Student: The target is an archaeal arsenate reductase (glutaredoxin): MPRLYHNPSCSKSQQTITFLTEKNASFTEVRYLETPPSVSELLSLISRLKTPLPTLIRTGEDDFHRSGVSVNELHDPQVVANLINEFPILLQRPIYDDGEVAVIGRPPEDIFSYYSSSNE

The starting nanobody, numbered sequentially along its chain, is: DVQLQASGGGSVQAGGSLRLSCVASQNIDSFFTMGWYRQVPGSQRERVALIRKENTNYAGSVEGRFTISRDNAKNSIYLQMNNLKPEDSAVYYCRALVNGSYWGQGTQVTVSS

Predicted structure:
């Protein structure tokens, strides 16, 4: 079953849920701030990303600056997975992951286009 | 396959100090982070302090009172806990984040009024 990694207070997450609901899509919500993904889960998600790995990290957050991780390290999947596991706030969202491809909804239209091409 | 041995817990009166130690079974230079978590019965574990290379991060409730440090030669991290309060009473766990999480067995800290 597809997963939507999101923060429900985020406007782009809300837009994505509205789109999927209008399509009668089946998916599991993953509220990653409440239930942080394991390192193993994050490595699996990373293996399905279509975009460059550093786009998964919200580098503007205070927790990124305090982590001691440099932007140059964000090309390493283990570093990114560990970083998000330690600081879940750093996960870029929303992410639609159907088990074959993970798509970051920034803009949300990237999810909409992927969903339509895969399901219609 | 990392093994962690935590020690240094005990009973103290409020205002007292304790120093926790955690020894890893291997060289810690390549670890992503090491740190201390604590748990009160019936609650989830909460993060207390982290160290990555020279970077440290503390929970707000312990900042200014607790100090995490690392000794690579001894494959160890430490938590110096000063000005202890009854609300610091918990089981303290050492954690290493490498290719996943590795946890030590806990060490009890009890702070009495």
């Amino acid at each position: 079953m597809p997963r939507l990694y999101h923060n429900p207070s985020c406007s782009k997450s809300q837009q994505t849920i509205t789109f999927l609901t209008e399509k009668n899509a089946s998916f599991t919500e993953v509220r990653y701030l409440e239930t942080p993904p394991s390192v193993s889960e994050l490595l699996s998600l990373i293996s399905r990303l279509k975009t460059p790995l550093p786009t998964l990290i919200r580098t503007g957050e205070d927790d990124f600056h305090r982590s001691g991780v440099s932007v140059n390290e964000l090309h390493d999947p283990q570093v990114v997975a560990n970083l998000i596991n330690e600081f879940p706030i750093l996960l870029q969202r929303p992410i639609y992951d159907d088990g074959e491809v993970a798509v970051i909804g920034r803009p949300p239209e990237d999810i909409f286009s992927y969903y339509s091409s895969s399901n219609e | 396959d990392v093994q962690l041995q935590a020690s240094g817990g005990g009973s103290v009166q409020a205002g007292g100090s304790l120093r926790l130690s955690c020894v890893a079974s291997q060289n810690i230079d390549s670890f992503f982070t090491m740190g201390w978590y604590r748990q009160v019965p019936g609650s989830q574990r909460e993060r207390v302090a982290l160290i990555r290379k020279e970077n440290t991060n503390y929970a707000g409730s312990v900042e200014g009172r607790f100090t995490i440090s690392r000794d690579n030669a001894k494959n160890s991290i430490y938590l110096q806990m000063n000005n202890l309060k009854p609300e610091d009473s918990a089981v303290y766990y050492c954690r290493a984040l490498v290719n996943g999480s590795y946890w030590g067995q806990g060490t009890q800290v009890t702070v009495s009024s």

All structures and changes in binding here are computed, not measured.

Would you expect Phe32Leu to help this binder engage the target?

Tutor: No, it should hinder engagement severely. In CDR1, Phe32 rests against the target's Val69, Val79, Asn82 and Leu83. With leucine, no reliable bound pose emerges, so a greasy side chain alone is apparently not enough for this largely hydrophobic patch. We keep Phe32.

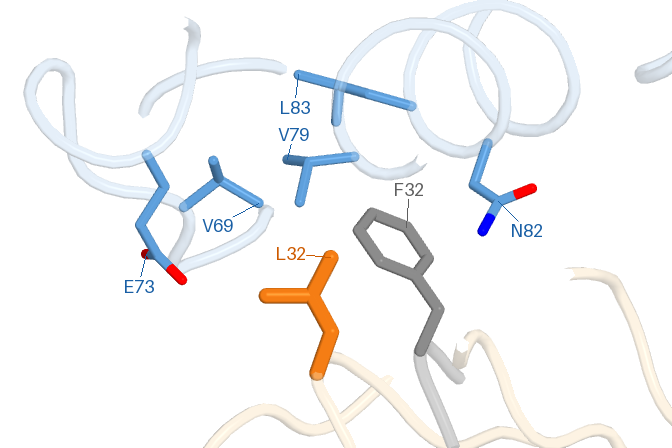
Phe32Leu near the target's Val69, Val79, Asn82 and Leu83, with the old side chain gray, the new one orange and target residues blue. In every panel, a dashed line is a polar contact in that particular model; a bond that most other predictions lack is treated as absent in the text.

Student: Would Thr33Ser+Arg95Lys be a step backward?

Tutor: No, a predicted step forward, and it becomes the parent sequence. Ser33 in CDR1 keeps threonine's hydrogen bond to the target's Glu86. Lys95 in CDR3 keeps arginine's hydrogen bond to the target's Asn85 but loses its salt bridge to Glu86. Elsewhere, the binder's Gln44, Arg47 and Ser101 gain contacts with the target's Glu34, Asp63 and Asn85, respectively, while Phe32 leaves Leu83. The binder may settle differently, but neither mutation can be credited alone.

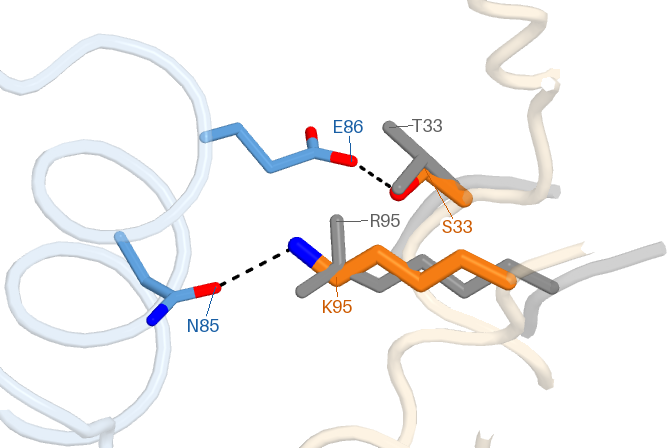
Thr33Ser+Arg95Lys beside the target's Asn85 and Glu86.

Student: Claim: the Ser101Glu variant and the parent sequence bind about equally. True or false?

Tutor: False; the variant is predicted to bind better. Ser101 in CDR3 hydrogen-bonds to the target's Asn85. Glutamate instead lies against the target's Ser38 and Val39 and hydrogen-bonds to the Val39 backbone. Its longer reach and ability to accept a backbone hydrogen bond probably explain the gain. We carry it forward.

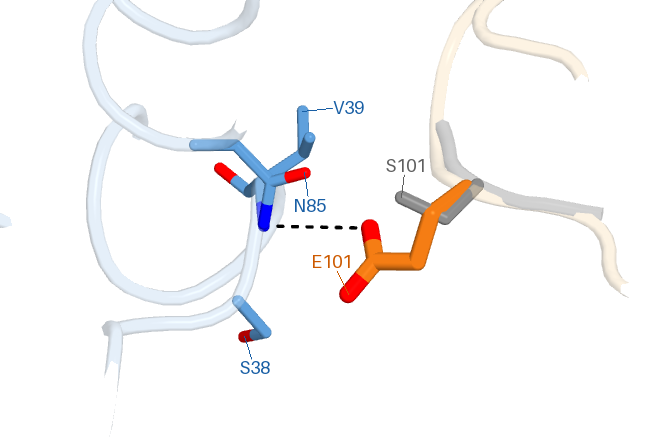
Ser101Glu with the target's Ser38, Val39 and Asn85.

Student: Should Arg52Phe help engagement?

Tutor: No, it is expected to hinder it. Arg52 in CDR2 hydrogen-bonds to the backbone of the target's Gly68 and forms a salt bridge with Glu73. Phenylalanine can do neither, and sits against the target's Ser67 and Val69. The binder's Lys53 takes over the bridge, but its Asn57 loses touch with the target's Phe87. The exchange seems a poor one, so Arg52 stays.

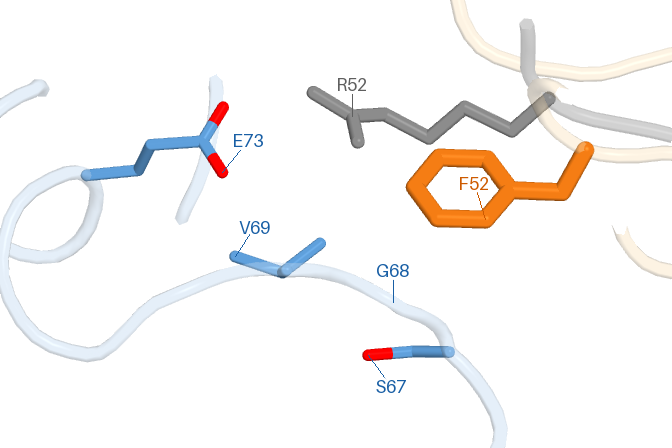
Arg52Phe among the target's Ser67, Gly68, Val69 and Glu73.

Student: Would Lys53Arg set the binder back?

Tutor: No, the prediction is more like standing still. Either side chain at this CDR2 position only grazes the target's Glu73, so swapping positive charges probably changes little. We keep Lys53.

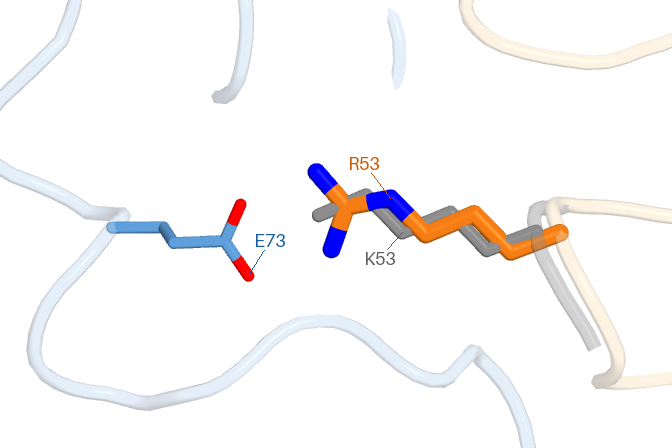
Lys53Arg near the target's Glu73.

Student: True or false: Phe32Ser leaves binding about the same.

Tutor: False; modelled binding is worse. The ring covers the target's Val69, Val79 and Asn82, whereas the small, polar serine just brushes Asn82. The binder's Glu101 gains a hydrogen bond to the target's Asn85, apparently too little compensation. The parent sequence stands.

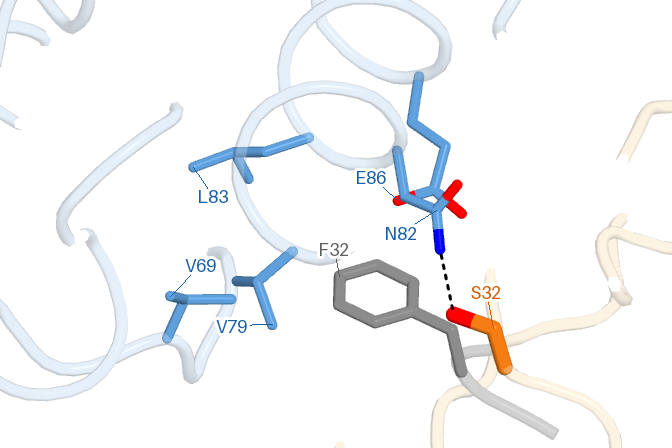
Phe32Ser facing the target's Val69, Val79 and Asn82.

Student: Would you expect Phe32Val+Asn99Ser to help?

Tutor: No, predicted engagement seems unaffected. Val32 retains only the target's Asn82. In CDR3, Ser99 lacks the backbone hydrogen bond that Asn99 makes to the target's Gln78. The binder's Arg52 also leaves the target's Gly68 and Glu73 for a salt bridge with Glu86. That rearrangement might offset the losses, but the mutations' effects cannot be separated. Neither is retained.

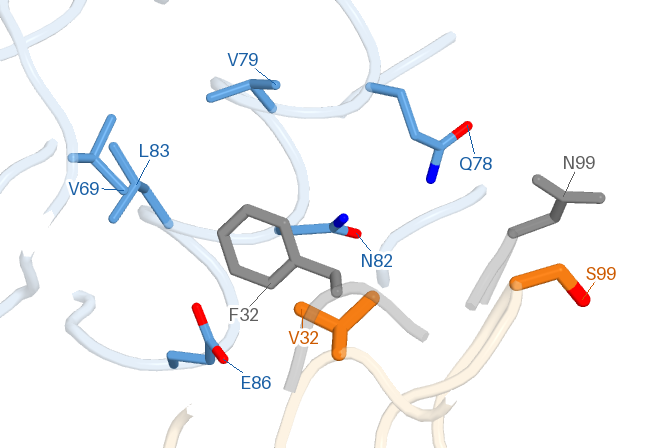
Phe32Val+Asn99Ser with the target's Val69, Gln78, Val79, Asn82 and Glu86.

Student: Is Gly100Ser a step backward?

Tutor: No, it is a computed step forward, and joins the parent sequence. Both residues make only glancing contact with the target's Val39 and Gln78, so the contacts don't explain it. Replacing a flexible glycine might steady CDR3.

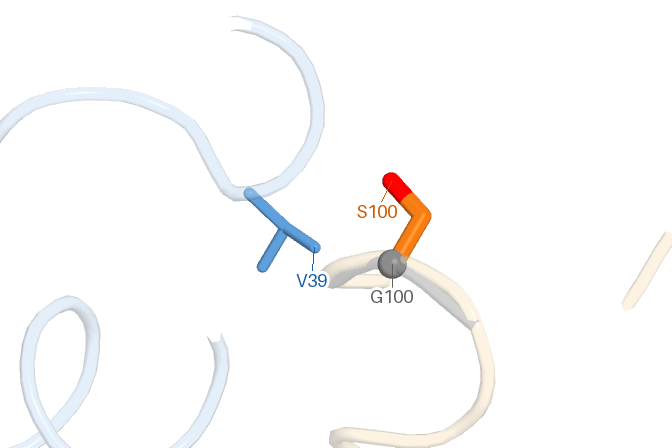
Gly100Ser near the target's Val39.

Student: Claim: Ser33Thr+Leu97Trp binds about as well as the parent sequence.

Tutor: False; it is predicted to bind far worse. Ser33 hydrogen-bonds to the target's Glu86, and Leu97 in CDR3 nestles against Asn82 and Glu86, but the variant finds no convincing placement. Since the starting binder accommodates Thr33, the bulky tryptophan is the likelier cause, though it isn't tested alone. Both are dropped.

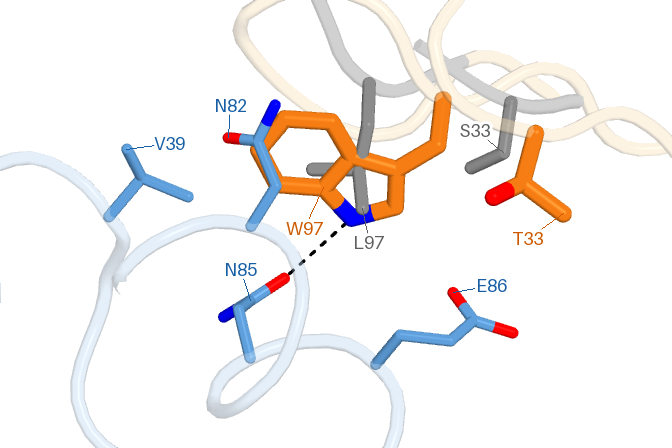
Ser33Thr+Leu97Trp around the target's Asn82, Asn85 and Glu86.

Student: Would Asn99Gly help the binder engage?

Tutor: No, it should hinder engagement. Glycine preserves the backbone hydrogen bond to the target's Gln78. However, the neighbouring binder residue Val98 loses its backbone hydrogen bond to the target's Asn82, and Phe32 slips off Val69. A looser CDR3 could be responsible. Asn99 stays.

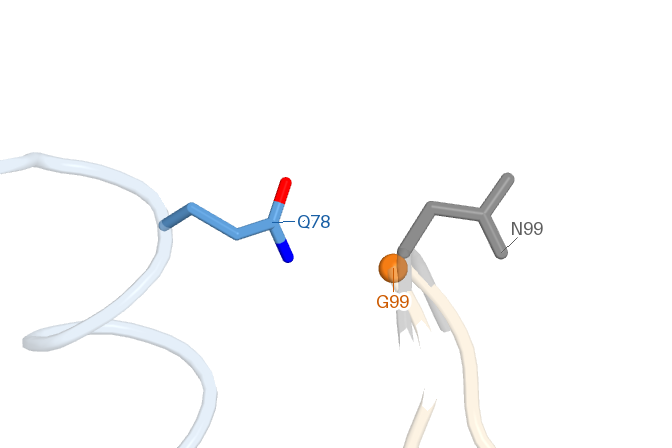
Asn99Gly beside the target's Gln78.

Student: Would Asn55Lys be a setback?

Tutor: No, predicted binding hardly moves. Both side chains at this CDR2 position lean on the target's Gly68, and the added charge finds no partner. We keep Asn55.

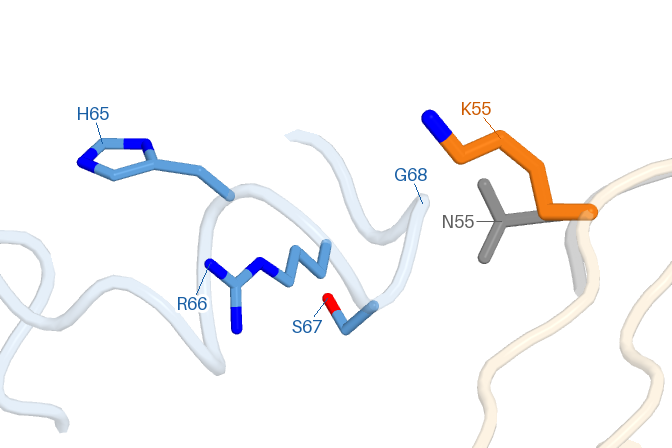
Asn55Lys near the target's Arg66, Ser67 and Gly68.

Student: The Leu97Asn variant and the parent sequence bind about equally. True or false?

Tutor: True, as modelled. Asparagine keeps leucine's packing against the target's Asn82 and Glu86 and adds hydrogen bonds to Asn82 and Asn85. The binder's Glu63 also forms a salt bridge with the target's Arg66. Burying an amide means stripping away water, which may cancel those gains. Leu97 remains.

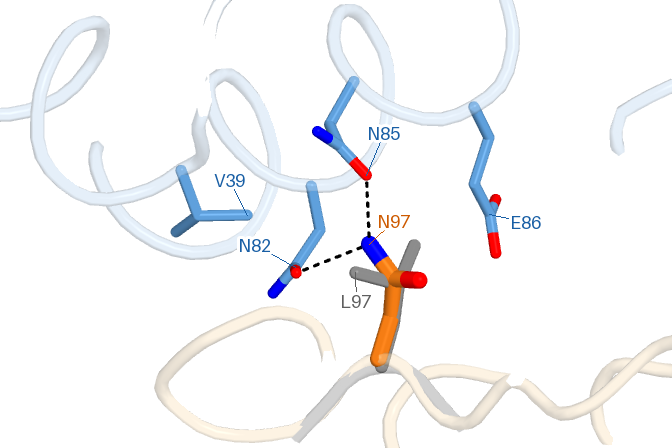
Leu97Asn with the target's Asn82, Asn85 and Glu86.

Student: Do you expect Phe32Asn to help?

Tutor: No, it should hinder engagement greatly. Asparagine touches the target's Asn82 and hydrogen-bonds to Glu86, but abandons Val69 and Val79. The binder's Arg52 swings from Gly68 and Glu73 to Glu86, and its Val98 loses the backbone bond to Asn82. A polar group seems a poor substitute for the ring, which we keep.

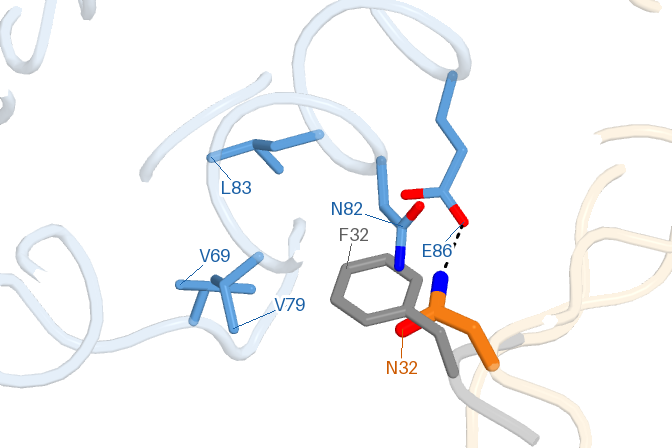
Phe32Asn near the target's Val69, Val79, Asn82 and Glu86.

Student: Would Glu101Tyr be a step backward?

Tutor: Yes, predicted binding worsens sharply. Glutamate fits against the target's Ser38 and Val39 and bonds to the latter's backbone, while the tyrosine variant has no dependable pose. A bulky, uncharged ring may be unable to reproduce that fit. Glu101 stays.

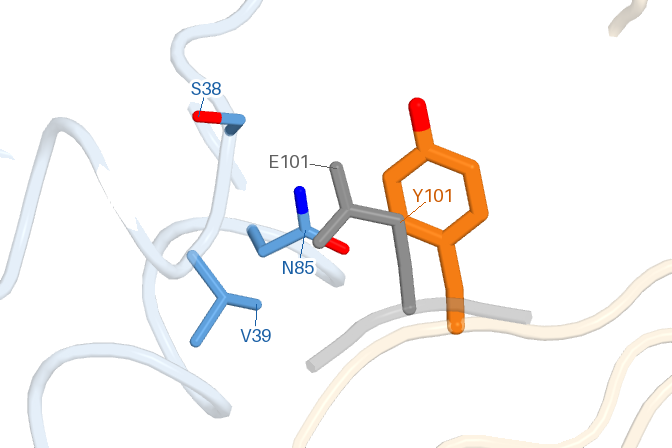
Glu101Tyr by the target's Ser38, Val39 and Asn85.

Student: Claim: Ser100Ile makes little difference to binding.

Tutor: True, according to the predictions. Serine skims the target's Val39 and Gln78, and isoleucine skims Val39 and Ser40. Such different side chains faring alike fits the idea that avoiding glycine matters more here than any contact. We keep Ser100.

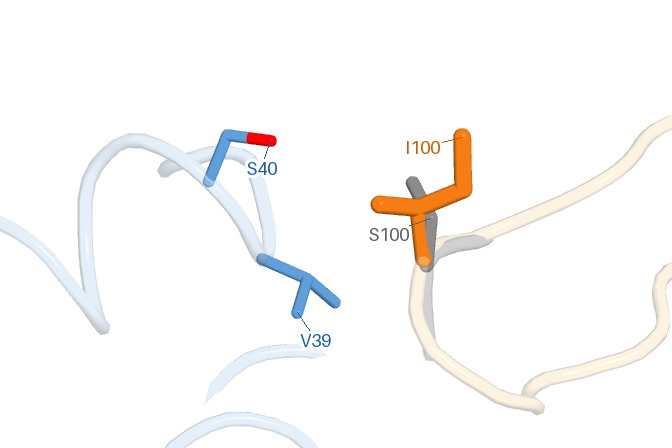
Ser100Ile near the target's Val39 and Ser40.

Student: Should Leu97Asn+Glu101Ser help engagement?

Tutor: No, it is expected to hinder it. Asn97 adds hydrogen bonds to the target's Asn82, Asn85 and Glu86, while Ser101 gives up Ser38 and Val39 for a hydrogen bond to Asn85. Leu97Asn alone is about neutral, so losing the glutamate is the likely cause. The parent sequence is unchanged.

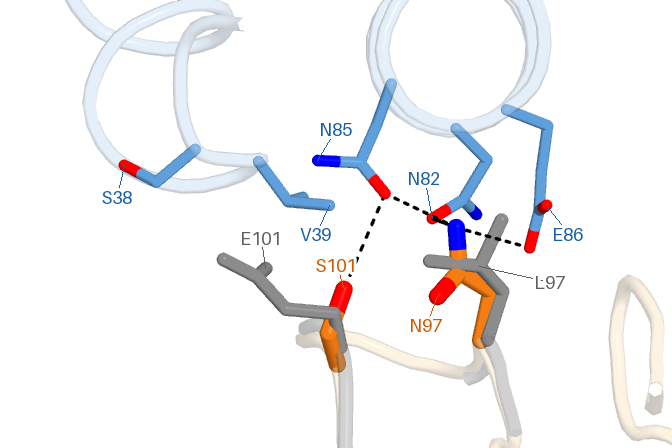
Leu97Asn+Glu101Ser with the target's Ser38, Val39, Asn82, Asn85 and Glu86.

Student: Would Leu50Asp move the binder backward?

Tutor: No, computed binding stays about level. Like leucine, aspartate at this CDR2 position lies against the target's Glu86 and Phe87, but it brings a negative charge close to Glu86. The binder's Arg47 loses its hydrogen bond to the Glu86 backbone, while its Asn57 moves from Phe87 to bond with the backbone of the target's Arg66. Those changes may balance out. Leu50 stays.

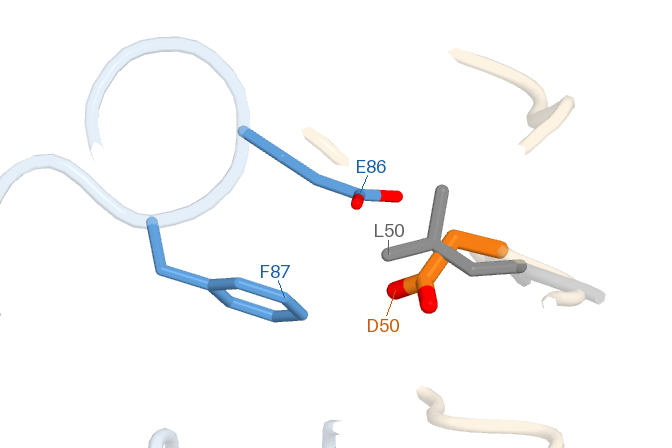
Leu50Asp against the target's Glu86 and Phe87.

Student: True or false: the Arg52Leu variant binds about as well as the parent sequence.

Tutor: True, by prediction. Leucine gives up the target's Gly68, Val69 and Glu73 and rests on Ser67 and Phe87. The binder's Lys53 moves onto Gly68 and Val69, and its Arg47 switches salt bridges from Asp63 to Glu86. Arginine's polar contacts thus appear replaceable, and phenylalanine's poorer showing may reflect shape. We keep Arg52.

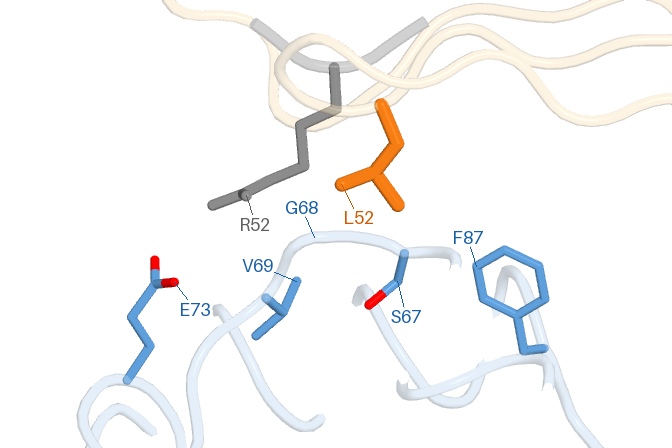
Arg52Leu among the target's Ser67, Gly68, Val69, Glu73 and Phe87.

Student: Which design is best overall?

Tutor: The one carrying Thr33Ser+Arg95Lys+Gly100Ser+Ser101Glu. It has a confidently modelled interface and is predicted to bind far better than the starting nanobody.

Its sequence is: DVQLQASGGGSVQAGGSLRLSCVASQNIDSFFSMGWYRQVPGSQRERVALIRKENTNYAGSVEGRFTISRDNAKNSIYLQMNNLKPEDSAVYYCKALVNSEYWGQGTQVTVSS

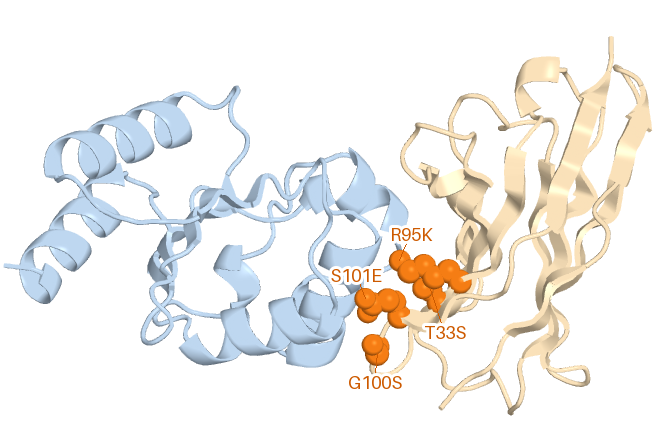
The whole final complex, with the target pale blue, the binder pale orange and side chains that differ from the start as orange spheres.

Student: What does this target want from a binder?

Tutor: The predictions favor phenylalanine at binder position 32, covering the target's Val69, Val79 and Asn82, and glutamate at 101, reaching the backbone of the target's Val39. They favor Ser33 and Lys95 as a pair, hydrogen-bonding to the target's Glu86 and Asn85. Position 97 suits a medium-sized side chain, leucine or asparagine, while the binder's backbone at 98 and 99 bonds to the target's Asn82 and Gln78.

The binder's Arg47 and Arg52 meet the target's acidic Asp63 and Glu73, and its Leu50 rests on Phe87, though positions 50, 52, 53 and 55 each tolerate a substitute.

The predictions argue against leucine or small polar residues at binder position 32, glycine at 99 or 100, phenylalanine at 52, serine or tyrosine at 101, and probably tryptophan at 97. Extra hydrogen bonds alone do not reliably improve predicted binding, especially when they replace close packing.